Side-chain replacements in a minibinder against interleukin-18

Target, interleukin-18: GYFGKLESKLSVIRNLNDQVLFIDQGNRPLFEDMTDSDSRDNAPRTIFIISMYKDSQPRGMAVTISVKSEKISTLSSENKIISFKEMNPPDNIKDTKSDIIFFQRSVPGHDNKMQFESSSYEGYFLASEKERDLFKLILKKEDELGDRSIMFTVQNED

Starting minibinder, 92 residues: GERLVFDDGSLNLDGAARLIERAVAEEAARPEVSADELRRDLESILAPFEEQGAPAAISIARVQVRQELHRIENPEIRKVLEQKISELSRHQ

Predicted structure:
Amino acid sequence: GYFGKLESKLSVIRNLNDQVLFIDQGNRPLFEDMTDSDSRDNAPRTIFIISMYKDSQPRGMAVTISVKSEKISTLSSENKIISFKEMNPPDNIKDTKSDIIFFQRSVPGHDNKMQFESSSYEGYFLASEKERDLFKLILKKEDELGDRSIMFTVQNED
Amino acid sequence: GERLVFDDGSLNLDGAARLIERAVAEEAARPEVSADELRRDLESILAPFEEQGAPAAISIARVQVRQELHRIENPEIRKVLEQKISELSRHQ
């Protein structure tokens, strides 16, 4: 296969406003102000399984991002729409691009900030988008350097 | 009806969220908002969470009410939600 699953880590993901990524009762990916204890208390909806994949064509660190509520769901960029689909991260992915694969990279000049580029849509990144007071996880085409909306912190929980 | 606390003591987060959304939506649809009625509805929904007294139950409830606050524009409803968030924050 073009992607072979290596290892997985549990992480809390935050945007640069320090808001915690979580899924709501409809499995929609949203951000909310949470203390560290809030994040723990709202688990597992705040804990993301980041699975790393060996890439047959080295393009950076290939990952899937999954969450467990009642069942495991995996983040997809299908049709440039971010959603969680009910599926386990597969052991192998034979396509050279995949809607569930993102390339995780450090932001240039910000060693502790991460960005996630879609494997399927080159130049498109996971982003935090504000709609009135609500922050959502979306897929966004990068059109200027230093766009803070595509930057995240990833805190390893074990 | 939604069961808010399961037999094993675990909380029905999705059920509580649905009841909170419904209570807010029903109040928003009324010709005249009753802050007291909405407050009582939320107290009824959250009572099992508060009766358990666990910090996790209070945190889950606070996050859900805050999410509803982000979706509401009506200032009278927002005031009720803000007051409830403040109350839940004092429980730790």
């Amino acid at each position: 296969g073009y992607f072979g699953k290596l290892e997985s880590k549990l992480s809390v993901i935050r945007n640069l406003n320090d808001q915690v990524l979580f899924i709501d009762q409809g499995n929609r990916p949203l951000f909310e102000d949470m203390t560290d204890s809030d994040s723990r208390d709202n688990a597992p909806r705040t804990i993301f399984i980041i699975s790393m994949y060996k890439d047959s064509q080295p393009r950076g660190m290939a990952v899937t991002i999954s969450v467990k509520s009642e069942k495991i769901s995996t983040l997809s960029s299908e049709n440039k729409i971010i959603s969680f689909k009910e599926m386990n991260p597969p052991d192998n992915i034979k396509d050279t691009k995949s809607d569930i694969i993102f390339f995780q990279r450090s932001v240039p000049g910000h060693d502790n900030k991460m960005q996630f580029e879609s494997s399927s849509y080159e130049g498109y990144f996971l982003a935090s988008e504000k709609e009135r007071d609500l922050f959502k996880l979306i897929l966004k085409k990068e059109d200027e350097l230093g766009d803070r909306s595509i930057m995240f912190t990833v805190q390893n929980e074990d | 009806g939604e069961r808010l606390v399961f037999d094993d003591g675990s909380l029905n987060l999705d059920g509580a969220a649905r009841l909170i959304e419904r209570a807010v939506a029903e109040e928003a649809a009324r010709p005249e908002v009753s802050a007291d009625e909405l407050r009582r509805d939320l107290e009824s929904i959250l009572a099992p969470f508060e009766e358990q007294g666990a910090p996790a139950a209070i945190s889950i409830a606070r996050v859900q009410v805050r999410q509803e606050l982000h979706r509401i524009e009506n200032p009278e409803i927002r005031k009720v939600l803000e007051q409830k968030i403040s109350e839940l924050s004092r429980h730790q």

The target site is rich in charged residues. Asp38, Asp41 and Asn42 form a helical patch. Strands supply the hydrophobic Phe22, Leu30, Phe31 and Leu134, along with Asp24, Arg28 and Glu32, while loops add Gln25, Asp33, Met34, Arg45, Arg132 and Asp133. The starting binder meets this surface mainly through its third helix.

All structures and binding effects here come from computation, not from measurement. Each step makes a replacement in the parent sequence, meaning the best design so far, and is judged against it.

Step 1. Problem: Predict the outcome of H70K on complex formation with the target. Solution: Complex formation is predicted to be strongly disfavoured. Binder His70, in helix 3, hydrogen-bonds to target Glu32 and rests against Asp133 and Leu134. The lysine variant cannot be placed reliably on the target, so its contacts are unknown. A positive charge might seem suited to these acidic neighbours, but the compact histidine ring probably offers a fit that a long, flexible chain cannot. His70 stays.

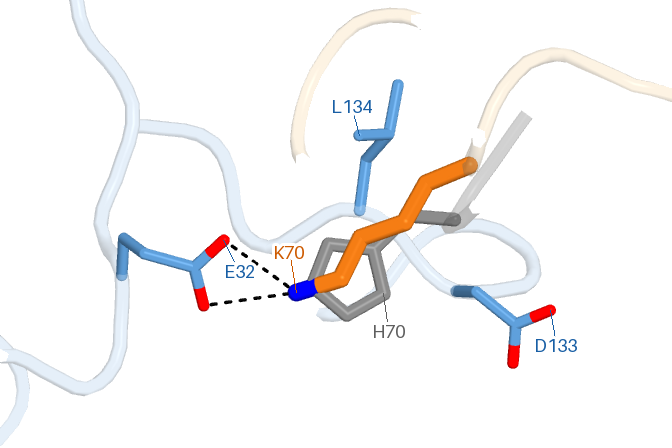
H70K beside target Glu32, Asp133 and Leu134, with the old side chain in gray, the new one in orange and target residues in blue. In every panel, a dashed line is a polar contact in that particular model; the text counts only contacts that most of the models share.

Step 2. Problem: Classify the effect of I60L on interface affinity: enhancing, neutral, or detrimental? Solution: Detrimental, by prediction. Ile60 in the binder's helix 3 lies against target Asn42, whereas leucine only grazes it. The two side chains are equal in size but branch at different carbons, so the change in shape probably loosens this contact. The replacement is dropped.

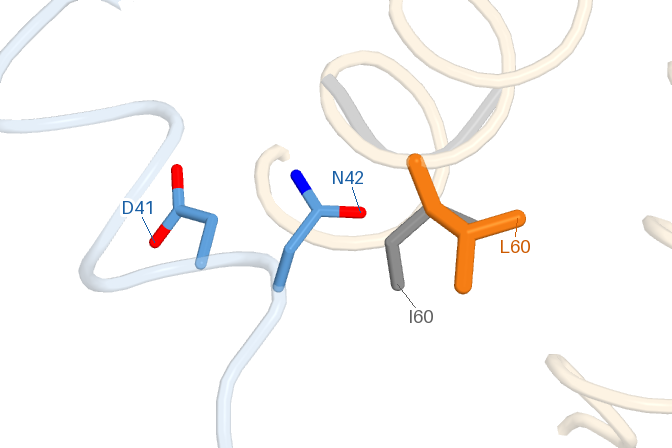
I60L with target Asp41 and Asn42.

Step 3. Problem: Is binding to the target diminished in the A56I variant? Solution: Yes, predicted binding is diminished. Binder Ala56, also in helix 3, sits against target Asp41, and isoleucine does the same. The contacts alone do not explain the loss, though extra hydrophobic bulk beside a carboxylate may be unwelcome. Alanine is kept.

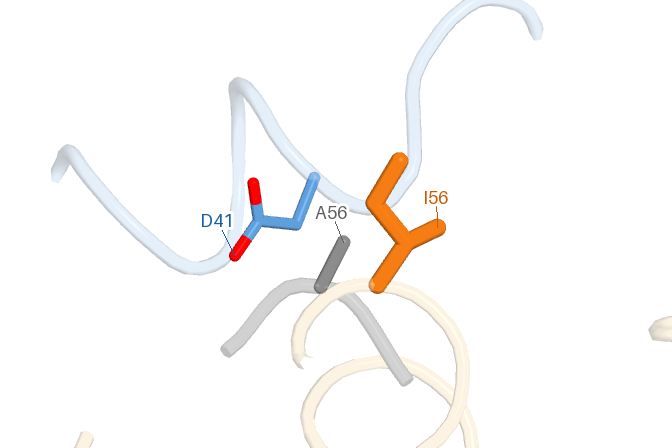
A56I next to target Asp41.

Step 4. Problem: Up, down, or flat: binding after R62M? Solution: Predicted binding is sharply down. Arg62 in the binder's helix 3 forms a salt bridge with target Asp38, and no dependable bound structure emerges with methionine. Methionine retains much of the length but none of the charge, which suggests that the ion pair is what matters. The parent sequence stands.

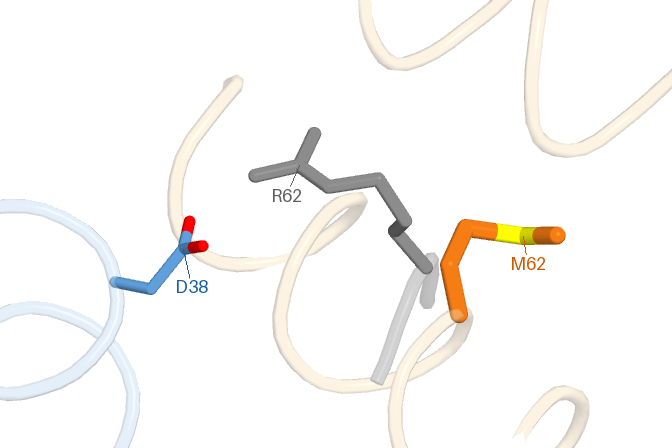
R62M overlaid on the parent's pose, with target Asp38.

Step 5. Problem: For binding to the target, is the S59Y variant an upgrade or a downgrade? Solution: A large predicted downgrade. From helix 3, binder Ser59 hydrogen-bonds to target Asp38 and Asn42 while nestling against Asp41. How the tyrosine variant would sit is uncertain. Tyrosine also has a hydroxyl, but carries it beyond a bulky ring that probably cannot fit where serine does. Ser59 remains.

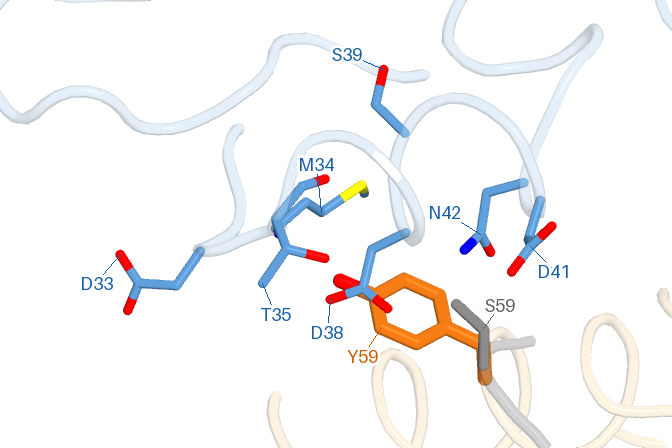
S59Y overlaid on the parent's pose, among target residues including Asp38, Asp41 and Asn42.

Step 6. Problem: Predict the outcome of V63I on complex formation with the target. Solution: Complex formation is predicted to be favoured. Binder Val63, midway along helix 3, touches target Met34 and Asn42. Isoleucine keeps the Met34 contact and meets Glu32 in place of Asn42. It preserves valine's branching near the backbone while adding a carbon, which plausibly fills the space beside the methionine better. V63I enters the parent sequence.

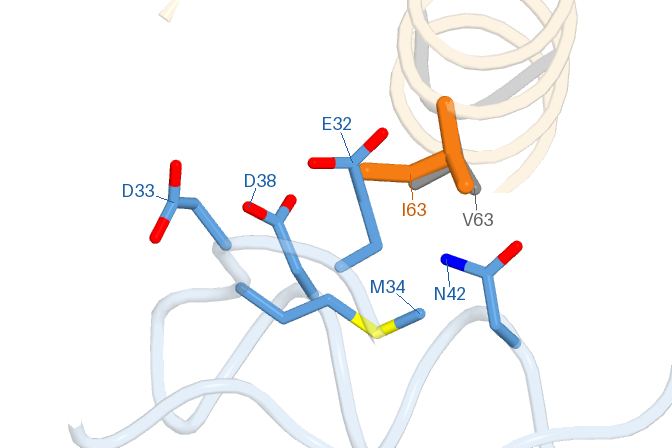
V63I with target Glu32, Asp33, Met34, Asp38 and Asn42.

Step 7. Problem: Classify the effect of I60Q on interface affinity: enhancing, neutral, or detrimental? Solution: Enhancing, as modelled. Like isoleucine, glutamine at binder position 60 leans on target Asn42, but it adds a hydrogen bond to the backbone of Asp41. Farther along helix 3, binder Gln67 gains a hydrogen bond to the backbone of target Phe31. Taken with I60L, this suggests that the position rewards close contact with Asn42, and more so when the side chain can also bond to this polar patch. The parent sequence now carries I60Q/V63I.

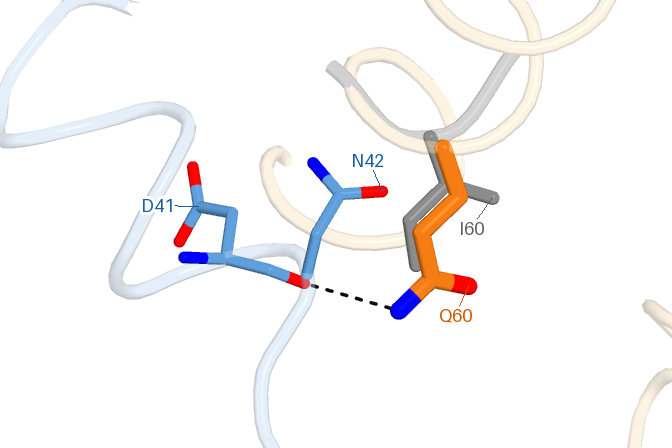
I60Q with target Asp41 and Asn42.

Step 8. Problem: Is binding to the target diminished in the Q67T variant? Solution: Yes, it is expected to be greatly diminished. Gln67 in the binder's helix 3 lies against target Phe22 and hydrogen-bonds to Glu32 and the Phe31 backbone. Threonine merely brushes target Phe22, Leu30, Glu32 and Leu134, and binder Ile63 loses its contact with Glu32. Although polar, threonine seems too short to stand in for the amide. Gln67 is retained.

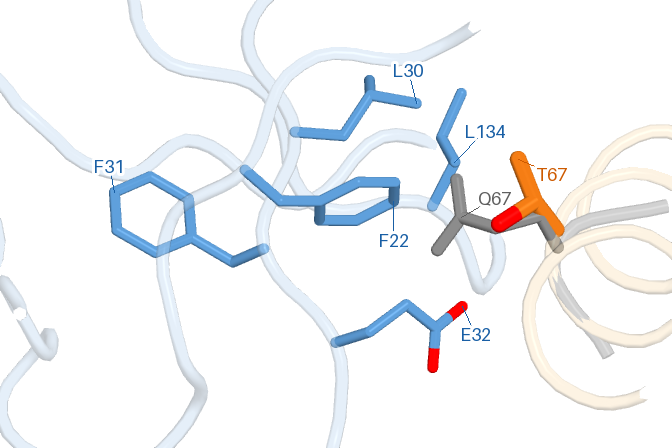
Q67T among target Phe22, Leu30, Phe31, Glu32 and Leu134.

Step 9. Problem: Up, down, or flat: binding after E73L? Solution: Computed binding is far down. Binder Glu73, in the loop after helix 3, lies along target Arg132 and forms a salt bridge with it. The leucine variant yields no trustworthy arrangement of the complex. Leucine cannot pair with the arginine's charge, a likely reason for the loss, and it is not carried forward.

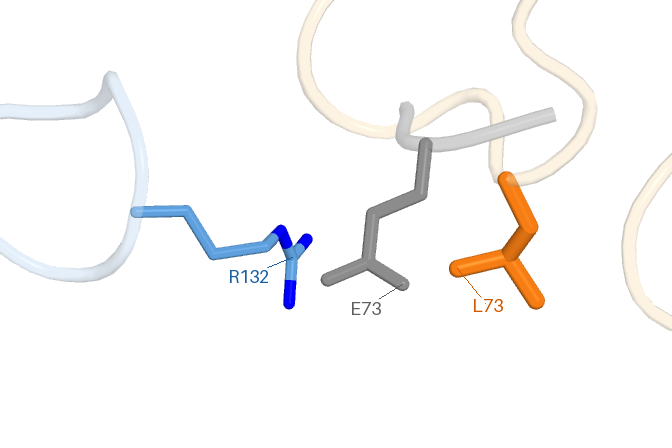
E73L overlaid on the parent's pose, with target Arg132.

Step 10. Problem: For binding to the target, is the E21F variant an upgrade or a downgrade? Solution: A severe downgrade is predicted. In the parent sequence, Glu21 of helix 1 hydrogen-bonds to target Gln25 and forms a salt bridge with Arg28. Phenylalanine makes no lasting target contact, and binder Gln67 also loses its bond to the backbone of target Phe31. The ring can supply neither of glutamate's polar interactions, which probably accounts for the decline. Glu21 stays.

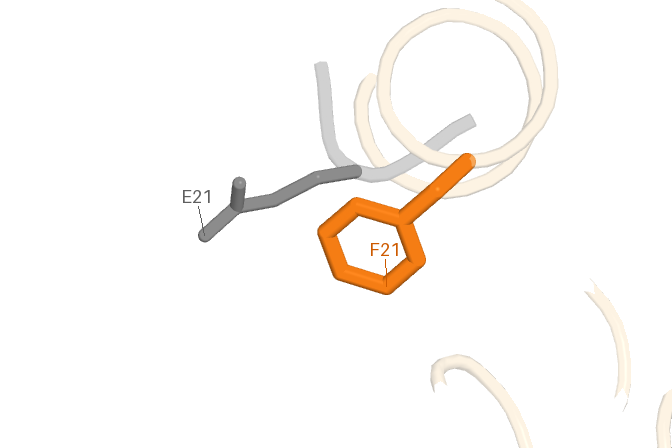
E21F with the parent binder overlaid on the variant's pose and no target residue near enough to draw.

Step 11. Problem: Predict the outcome of R39M on complex formation with the target. Solution: Complex formation is predicted to be heavily disfavoured. Binder Arg39, in helix 2, has no consistent contact with the target, yet the methionine variant has no reliable placement. Interface contacts do not explain this; an effect on the binder's own fold or overall charge is possible. The parent sequence is unchanged.

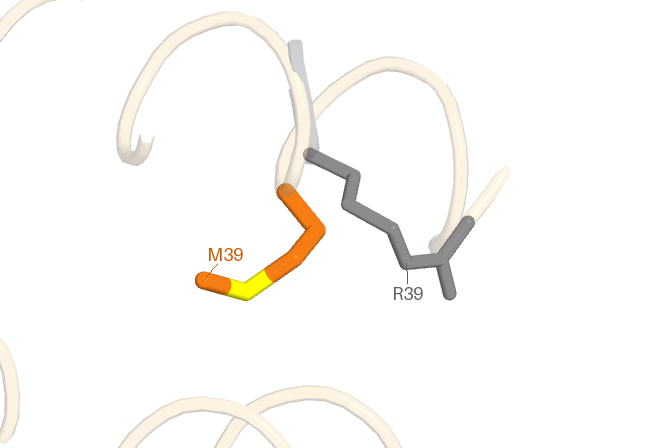
R39M overlaid on the parent's pose, with no target residue close enough to show.

Step 12. Problem: Classify the effect of H70R on interface affinity: enhancing, neutral, or detrimental? Solution: Highly detrimental, by prediction. Binder His70 hydrogen-bonds to target Glu32 and touches Asp133 and Leu134. Arginine keeps that packing, extends it to Phe135, forms salt bridges with Glu32 and Asp33, and bonds to the Asp133 backbone. Elsewhere, however, the hydrogen bonds from binder Glu21 to target Gln25 and from binder Gln67 to the target's Phe31 backbone disappear. As with lysine, a long cation appears to fit less well than histidine, here perhaps shifting the wider interface despite its local gains. His70 is kept.

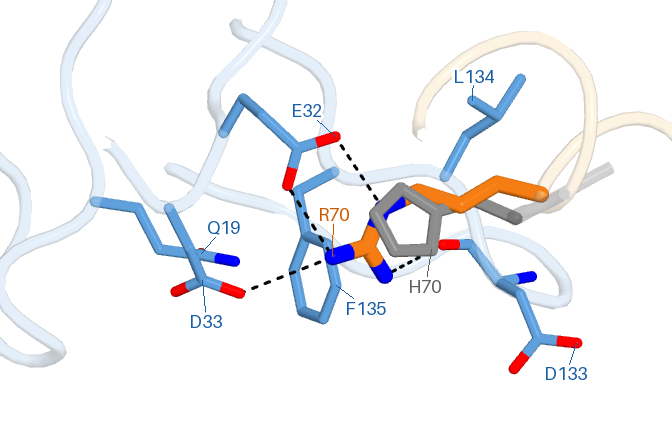
H70R with target Gln19, Glu32, Asp33, Asp133, Leu134 and Phe135.

Step 13. Problem: Is binding to the target diminished in the R66F variant? Solution: Yes, modelled binding is much diminished. In the parent sequence, Arg66 of helix 3 runs alongside target Glu32 and forms salt bridges with it and Asp33. The variant's bound position is unresolved, but an uncharged aromatic ring is presumably a poor partner for these adjacent carboxylates. Arginine remains.

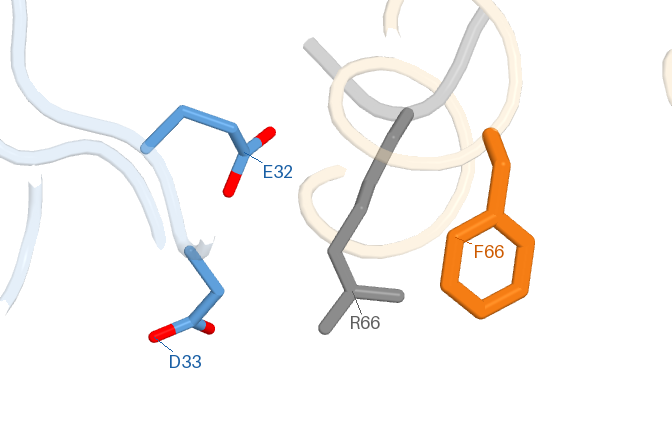
R66F overlaid on the parent's pose, with target Glu32 and Asp33.

Step 14. Problem: Up, down, or flat: binding after L69V? Solution: Steeply down, in the prediction. Binder Leu69 belongs to helix 3 but makes no persistent target contact, and the valine variant gives no convincing complex. The contacts offer no explanation. Valine is smaller and less favourable in helices, so it might unsettle the helix that presents most of the interface. The replacement is discarded.

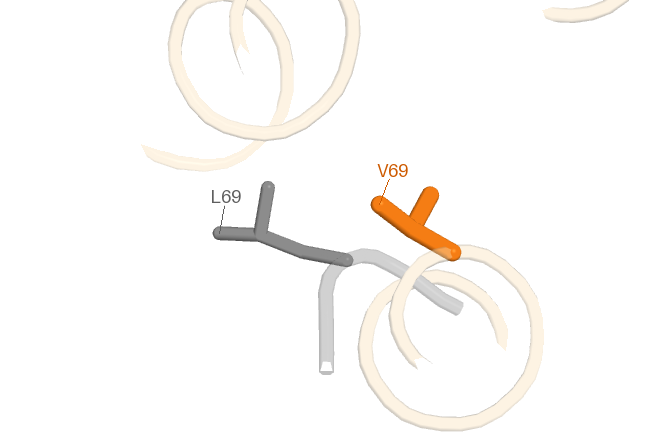
L69V, with no target residue near enough to draw.

Step 15. Problem: For binding to the target, is the E82L variant an upgrade or a downgrade? Solution: A major predicted downgrade. Binder Glu82, in helix 4, does not steadily engage the target, and the leucine variant cannot be positioned with confidence. Again the contacts leave the cause open, although the glutamate may help to support the binder's own structure. Glu82 stays.

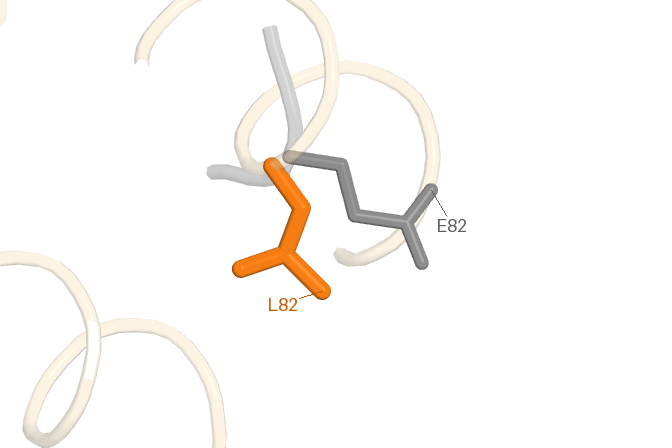
E82L overlaid on the parent's pose, with no target residue in drawing range.

Step 16. Problem: Predict the outcome of S34D on complex formation with the target. Solution: It is predicted to leave complex formation essentially unaffected. Neither serine nor aspartate at this binder loop position keeps up any contact with the target. Binder Gln60 loses its packing against target Asn42, apparently at little net cost. With no clear gain, the parent sequence stands.

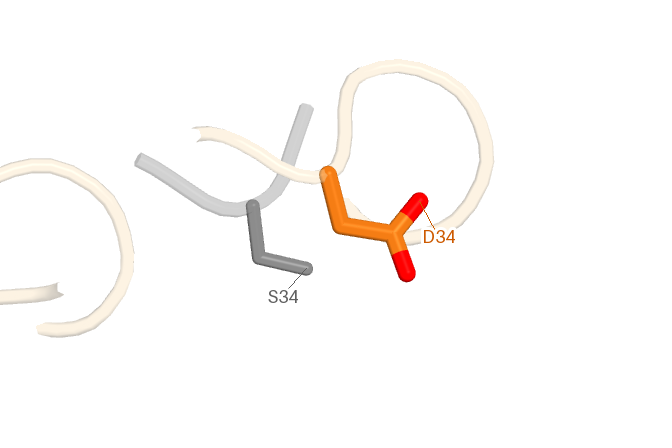
S34D, with no target residue close enough to show.

The best design overall is I60Q/V63I. It is predicted to bind far better than the starting design, and its interface is modelled with confidence.

Final sequence: GERLVFDDGSLNLDGAARLIERAVAEEAARPEVSADELRRDLESILAPFEEQGAPAAISQARIQVRQELHRIENPEIRKVLEQKISELSRHQ

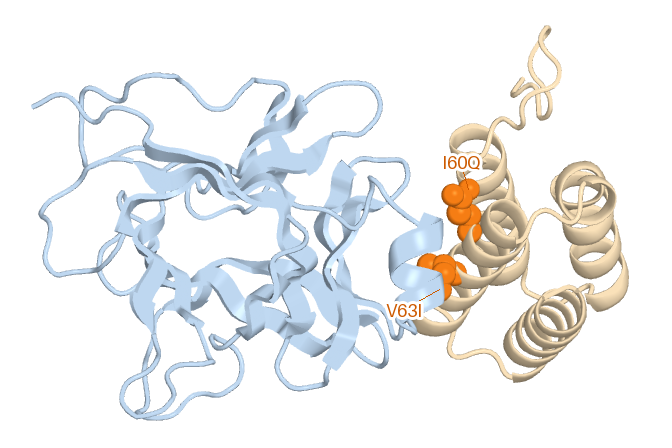
The whole final complex, with the target in pale blue, the binder in pale orange and the I60Q/V63I side chains as orange spheres.

The predictions favour a binder whose helix 3 matches this largely acidic surface in both shape and polarity. Facing target Asp38, Asp41 and Asn42, they favour a small alanine at binder position 56, a compact hydroxyl at 59, a hydrogen-bonding glutamine at 60 and a positive arginine at 62. Isoleucine at 63 suits target Met34 and Glu32. Around Glu32, the preferred binder residues are Arg66 for charge pairing, Gln67 for its reach to the target backbone, and His70 for hydrogen bonding combined with packing.

Beyond that helix, the favoured design pairs opposite charges: binder Glu21 with target Arg28, binder Glu73 with target Arg132, and binder Arg78, which no step tests, with target Asp133.

The predictions argue against swapping the charges at binder positions 21, 62, 66 and 73 for hydrophobic groups, adding bulk at 56 or 59, placing leucine at 60, or shortening 67. They also disfavour long cations at 70, even one that gains local contacts. Binder Arg39, Leu69 and Glu82 warrant caution too, since a residue with no steady target contact can still matter greatly to predicted binding.